Stepwise substitutions in a minibinder against a Cryptophyceae calponin-homology (CH) domain-containing protein

Target sequence: MKSGESAEAAAGRTISPGAYEGQYTGSDEEVARAWISEVTGEKLEGPLQECLKSGVVLCKLVNRIKSNSILRINTGPMPFPQRENVNAFCEAARSMGVPDKDNFTTADLFDNRNFKQVLVCIFSFGRQCYFAPGWNGPCLGRPEMAKLGPSRSFGRNDSK

Starting binder: SEAEDEEQIAILKAIVKRLQERNASAYEVKEVIDSVEDELEKTDDPKLRKELREARRTLKRLRKKAEAQ

This is the structural model for those sequences.
């Protein structure tokens, strides 16, 4: 949402398909929630930071995009195993092409120090999924490419 | 449970080692210290408390090092 539009417009019913190559509309948090929920099958209710805090859903997200990327997901309630899940996601995002400037620290998510940066990473990761070998599911657009129109093979939900 | 506590301590030790190897910022080290202190307030288990205190000691040293940079 840009600047102070009405509540109906703020619901984000019209995001240009070119900005997100899926059917996700709304605020960044709403878009990230819908995408993560569709890819993982997880029901994400309430504040997204709380849904993602344990890192379990984010690790599952990675493994759905590229199977066997995170071999151990700690599902117990203890904080240090959960911090490790979050770190594992951040490392996987980096390995899949998310630049360091778009990544986040475990404190940003787990301690709710900067959830905006977590969303930046999720969108950056969602764009990188366009190039994930074998992934035919939804993405959050494409990595930004040179404006010279580089050729490429695709690609995702909109091909074949 | 005792198995969950043992797993948590092993993971905490790995976190501390990684923070040392990365020269982690004082910010990140402080958040782990705070988490260790929270866990210390939640448990009376002497074995778990011993391990948490040892990690805290190492983390405080790391924080001082990071603050000096």
């Amino acid at each position: 949402m840009k600047s102070g539009e009405s509540a109906e417009a703020a619901a984000g019913r019209t995001i240009s398909p070119g900005a997100y190559e899926g059917q996700y509309t709304g605020s960044d948090e709403e878009v990230a929630r819908a995408w993560i929920s569709e890819v993982t099958g997880e029901k994400l209710e309430g504040p997204l930071q709380e849904c993602l805090k344990s890192g379990v859903v984010l690790c599952k997200l990675v493994n759905r995009i590229k199977s066997n990327s995170i071999l151990r997901i700690n599902t117990g309630p203890m904080p240090f195993p959960q911090r490790e899940n979050v770190n594992a996601f951040c490392e996987a995002a980096r390995s899949m092409g998310v630049p360091d400037k778009d990544n986040f620290t475990t404190a940003d998510l787990f301690d709710n120090r900067n959830f905006k940066q977590v969303l930046v990473c999720i969108f950056s990761f969602g764009r990188q999924c366009y190039f994930a070998p074998g992934w035919n599911g939804p993405c959050l657009g494409r990595p930004e490419m040179a404006k010279l129109g580089p050729s490429r093979s695709f690609g995702r939900n909109d091909s074949k | 449970s005792e198995a969950e506590d043992e797993e948590q301590i092993a993971i905490l030790k790995a976190i501390v080692k990684r923070l040392q190897e990365r020269n982690a910022s004082a910010y990140e080290v402080k958040e782990v210290i705070d988490s260790v202190e929270d866990e210390l307030e939640k448990t009376d288990d002497p074995k778990l408390r011993k391990e948490l205190r040892e990690a805290r000691r190492t983390l405080k040293r790391l924080r001082k090092k990071a603050e000096a940079q």

Nothing was measured in the lab, so every structure and outcome here is a computed prediction.

Round 1. The starting binder received I11A, S35A and E67L. I11 in helix 1 had packed against target F80, P81 and E84, S35 in helix 2 against F80, and E67 in helix 3 had no steady partner. Predicted affinity increased, and this variant became the parent. A11 kept F80 and P81, A35 kept F80, and L67 stayed off the interface. Binder E39 also reached F80 and binder D34 formed a salt bridge with target R113, although binder E31 lost a hydrogen bond to target R83. Small nonpolar side chains may let both helices settle around the F80 ring, but no substitution can be credited alone.

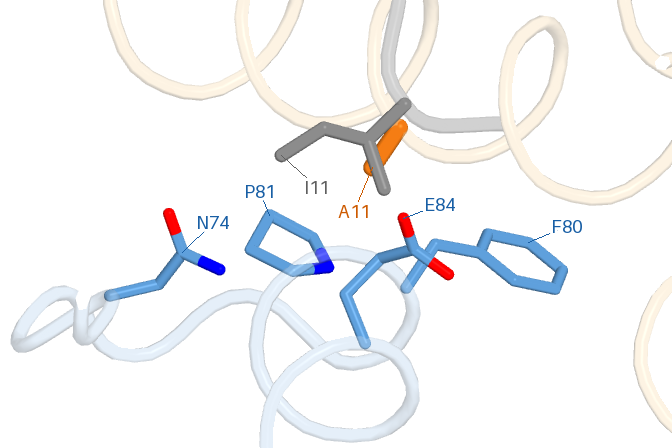
I11A near target F80, P81 and E84, with the old side chain gray, the new one orange and target residues blue. Throughout, dashed lines are the polar contacts of just the one model drawn; only those that persist from model to model count as bonds in the text.

Round 2. L12H and R22Y altered helix 1, where L12 had rested on target F80 and R22 had formed a salt bridge with target E91. The variant was expected to be a much weaker binder. No reliable pose emerged. A polar histidine might suit the phenyl ring poorly, and tyrosine could not replace the positive charge.

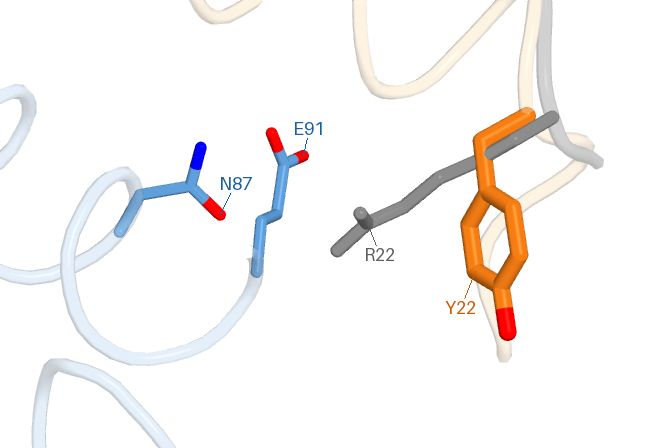
R22Y overlaid on the parent's pose, beside target N87 and E91.

Round 3. R22L came with E31D. R22 had paired with target E91, while E31 in helix 2 had hydrogen-bonded to target T105 and touched A107, close to the like-charged D108. Predicted affinity decreased. L22 only grazed E91, and D31 kept A107 but exchanged the T105 bond for a salt bridge with target R113. That new pair apparently did not make up for the lost polar contacts.

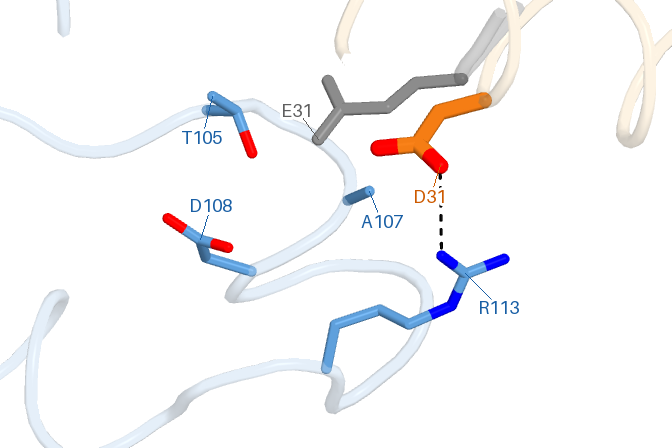
E31D among target T105, A107, D108 and R113.

Round 4. E31N and E39S removed two acids from helix 2, the first contacting target T105 and A107, the second lying against P79 and F80. Predicted affinity fell sharply, and the binder could not be placed with confidence. Serine may have been too short to cover the proline and aromatic ring, though N31 could also have contributed.

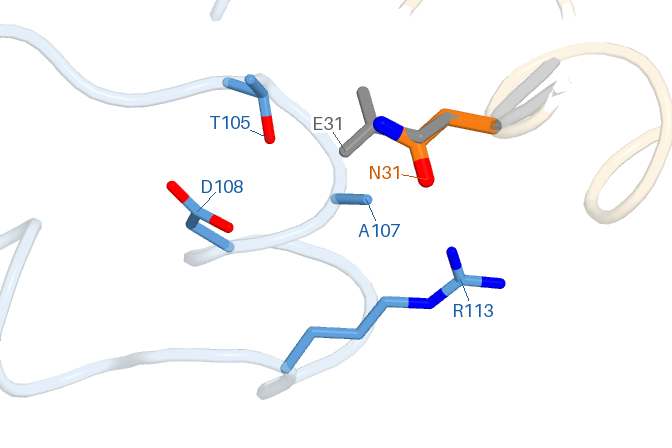
E31N overlaid on the parent's pose, near target T105, A107, D108 and R113.

Round 5. Next were D5S, at a helix 1 residue that had just brushed target M78, and E39K, at the contact with target P79 and F80. A much weaker binder was predicted. The pose changed, leaving K39 against target M145 and S5 without a steady partner. Since D5 had contributed little, the charge reversal at 39 was the likelier cause.

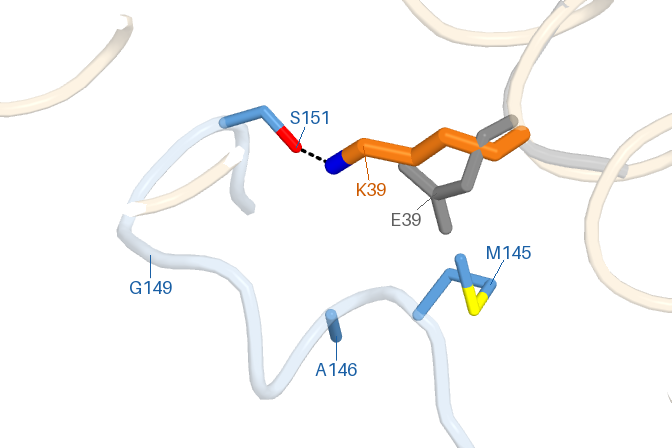
E39K near target M145 and A146, with the parent superimposed on the variant's pose.

Round 6. L12A and A35M shrank one binder residue touching target F80 and enlarged another. Predicted affinity dropped steeply. A12 still touched F80 and M35 reached target P79, F80 and R83, but binder D34 lost its salt bridge to target R113. Despite its wider reach, methionine may have pushed helix 2 outward, while alanine offered the ring less surface.

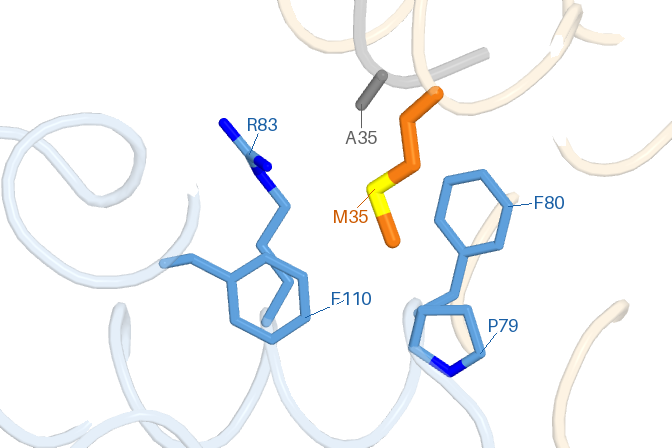
A35M beside target P79, F80, R83 and F110.

Round 7. L12F was paired with E31R, replacing the leucine on target F80 and the glutamate by target T105, A107 and D108. This variant was expected to bind far more weakly, and it had no dependable pose. Phenylalanine may have crowded F80, but this round alone could not separate the two substitutions.

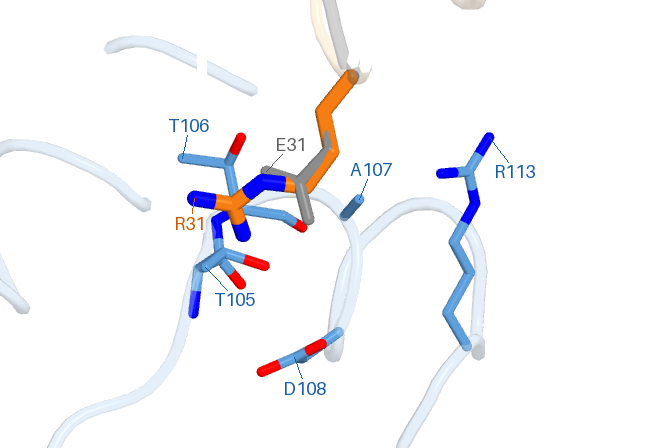
E31R overlaid on the parent's pose, near target T105, A107, D108 and R113.

Round 8. E4F and I15E both fell in helix 1. E4 had lain against target P77 and M78, and I15 against F80 and E84. Predicted affinity was essentially unchanged, so the parent was kept. F4 held the same partners, whereas E15 had no steady contact and binder R18 lost its salt bridge to target E84. Better nonpolar packing at position 4 might have offset those losses.

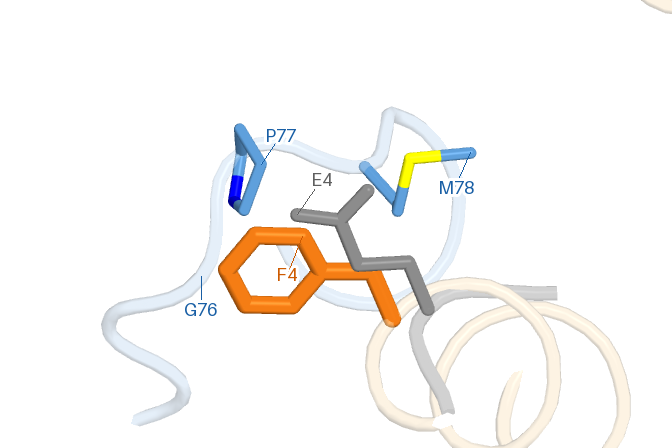
E4F next to target G76, P77 and M78.

Round 9. Q8R and R18K were tried in helix 1. Q8 had packed on target M78 and F80 and hydrogen-bonded to the F80 backbone, while R18 had paired with target E84 and touched N87. There was a large decrease in predicted affinity. The binder moved, putting R8 on target A146 and L148 and bonding K18 to the backbone of target W135. Arginine perhaps could not reproduce the fit of the glutamine amide.

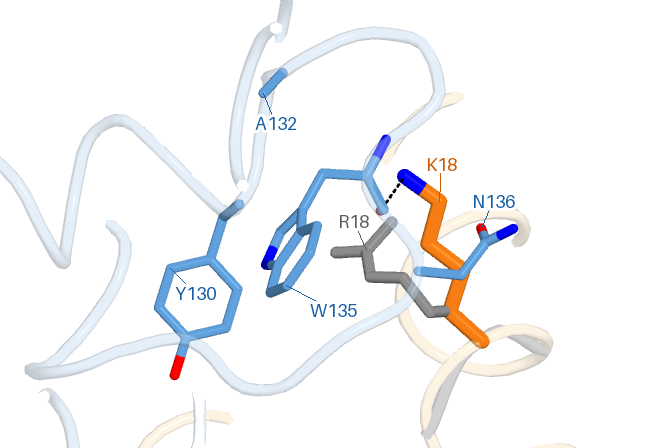
R18K near target W135 and N136, with the parent superimposed on the variant's pose.

Round 10. I15K and A35Y replaced the isoleucine against target F80 and E84 and the alanine against F80. The expected result was a far weaker binder, with no trustworthy pose. Considering round 6 as well, position 35 seemed to lack room for bulk, though the lysine's effect remained unknown.

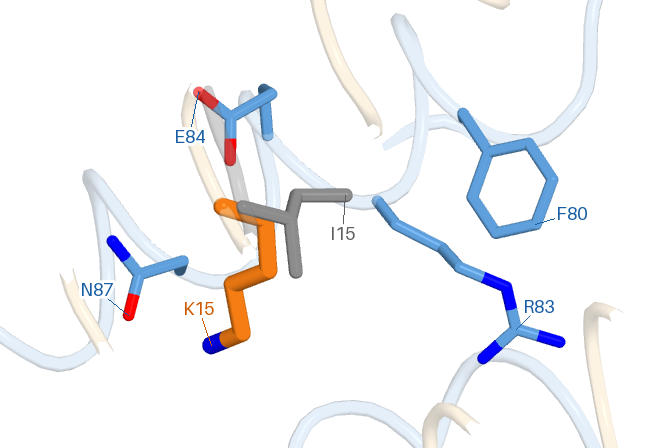
I15K overlaid on the parent's pose, among target F80, R83, E84 and N87.

Round 11. R22M removed the charge facing target E91, and V36A trimmed a helix 2 contact with target F80. Predicted affinity stayed about level, and neither was retained. M22 had no steady partner and A36 hardly reached F80. Both original contacts thus looked dispensable, which pointed toward E31D in round 3 and L12H in round 2.

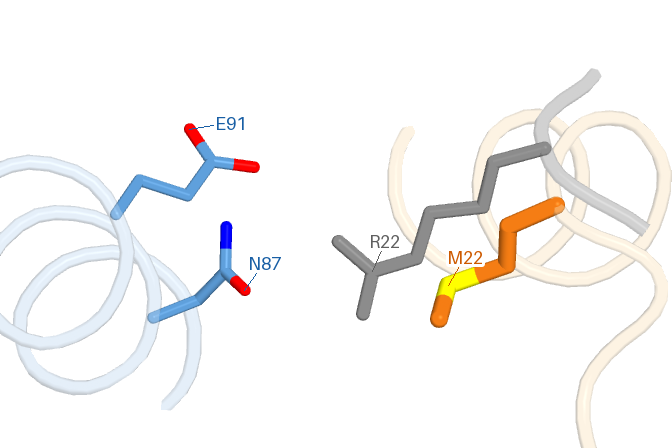
R22M near target N87 and E91.

Round 12. E4M and A11Q changed binder residues that had touched target P77 and M78, and F80 and P81, respectively. Predicted affinity decreased greatly. In a different pose, M4 skimmed target R152 and Q11 packed on target L148 and bonded to its backbone. Glutamine may have been too large for the space beside F80 and P81.

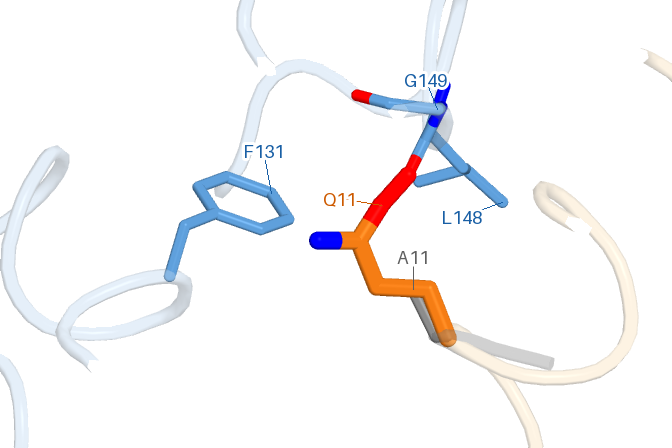
A11Q near target F131, L148 and G149, with the parent superimposed on the variant's pose.

Round 13. Q8K replaced the residue bonded to the target's F80 backbone, and A11I restored the original isoleucine beside F80 and P81. The variant was expected to be a much weaker binder. It docked differently, with K8 on target L148 and I11 on target F131 and L148. The starting design had held the original site with I11, so losing Q8 was the stronger suspect.

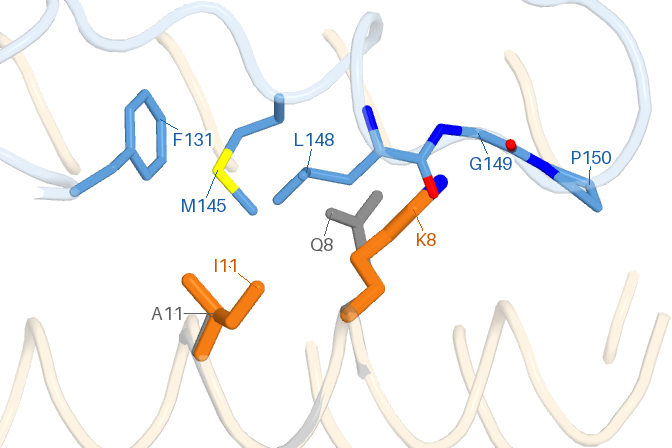
Q8K and A11I near target F131, M145 and L148, with the parent superimposed on the variant's pose.

Round 14. A14R was combined with E31R. A14 in helix 1 had scarcely reached target E84, and E31 had contacted target T105 and A107 near D108. Predicted affinity increased, making this the new parent. R14 formed a salt bridge with E84 and packed on target R72, while R31 packed on A107 and target R113, both despite nearby like charges. Binder R18 switched from E84 to target E91, binder E7 reached target P81, and the bridge from binder D34 to R113 disappeared. Pairing both target glutamates and removing an acid near D108 may have helped. The result also implicated L12F in round 7.

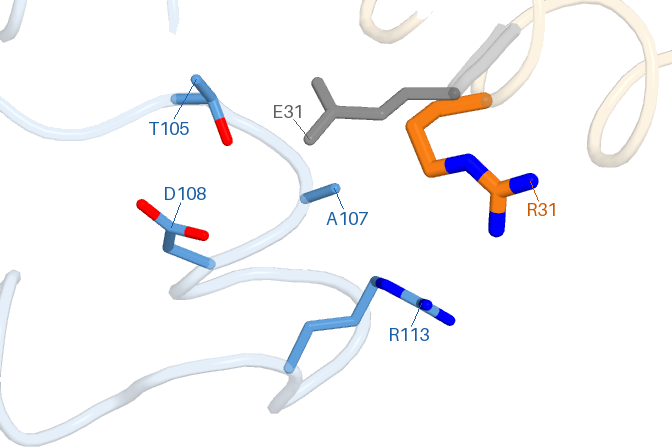
E31R among target T105, A107, D108 and R113.

Round 15. L12Q and E39R replaced the binder's leucine on target F80 and its glutamate on P79 and F80. A large loss of predicted affinity followed, and no convincing pose was found. Either a polar group at 12 or a positive charge at 39 could have disturbed the packing around F80.

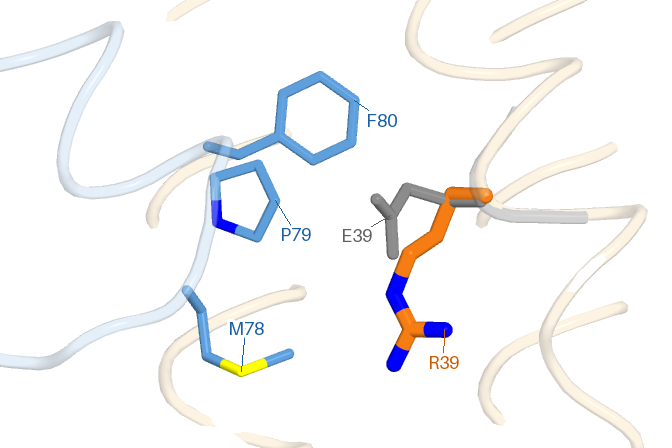
E39R overlaid on the parent's pose, beside target M78, P79 and F80.

Round 16. D5N and I15L were made in helix 1, where D5 had no steady contact and I15 had packed on target F80 and E84. The variant was expected to be a stronger binder and took over as parent. N5 remained free, while L15 touched F80 and target N87. Binder A11, R22 and Y27 gained target E84, N87 and T105, respectively, and binder E39 lost target P79. Leucine's shape and helix preference may have improved the fit, although D5N could have contributed.

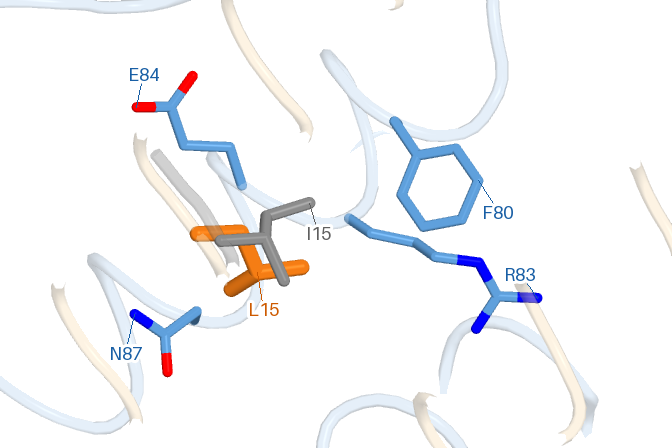
I15L among target F80, R83, E84 and N87.

Round 17. E4F and L12Y put aromatic rings where the binder had touched target M78 and F80. Predicted affinity decreased sharply, and the pose was uncertain. F4 had been tolerated in round 8, so a poor fit of tyrosine against F80 was the more plausible cause.

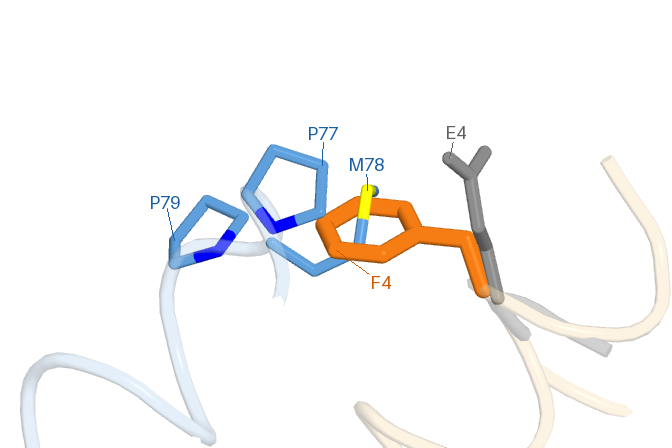
E4F overlaid on the parent's pose, near target P77, M78 and P79.

The best design came from round 16 and carried D5N, I11A, A14R, I15L, E31R, S35A and E67L. Its interface was confidently modelled, and its predicted affinity was far above the starting binder's.

Final binder: SEAENEEQIAALKRLVKRLQERNASAYEVKRVIDAVEDELEKTDDPKLRKELREARRTLKRLRKKALAQ

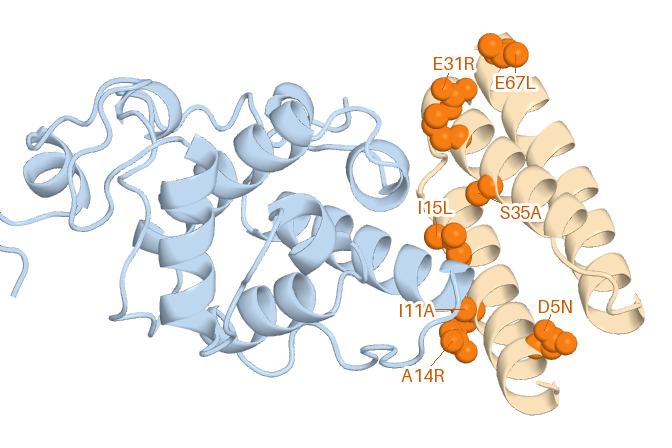
The final complex, with the target pale blue, the binder pale orange and side chains differing from the start as orange spheres.

The predictions favored a close, mostly nonpolar fit around target F80: alanine at binder positions 11 and 35, leucine at 12 and 15, glutamine at 8 to bond with the F80 backbone, and glutamate at 39. Around that core, they favored binder arginines at 14 and 18 facing target E84 and E91, and one at 31 lying on target A107 and R113. Binder positions 4, 22 and 36 appeared more forgiving. They disfavored replacing binder L12 or E39, putting a basic residue at 8, adding bulk at 11 or 35, and shortening 31 to aspartate or asparagine. Because substitutions always came in groups, each of these preferences remained an inference.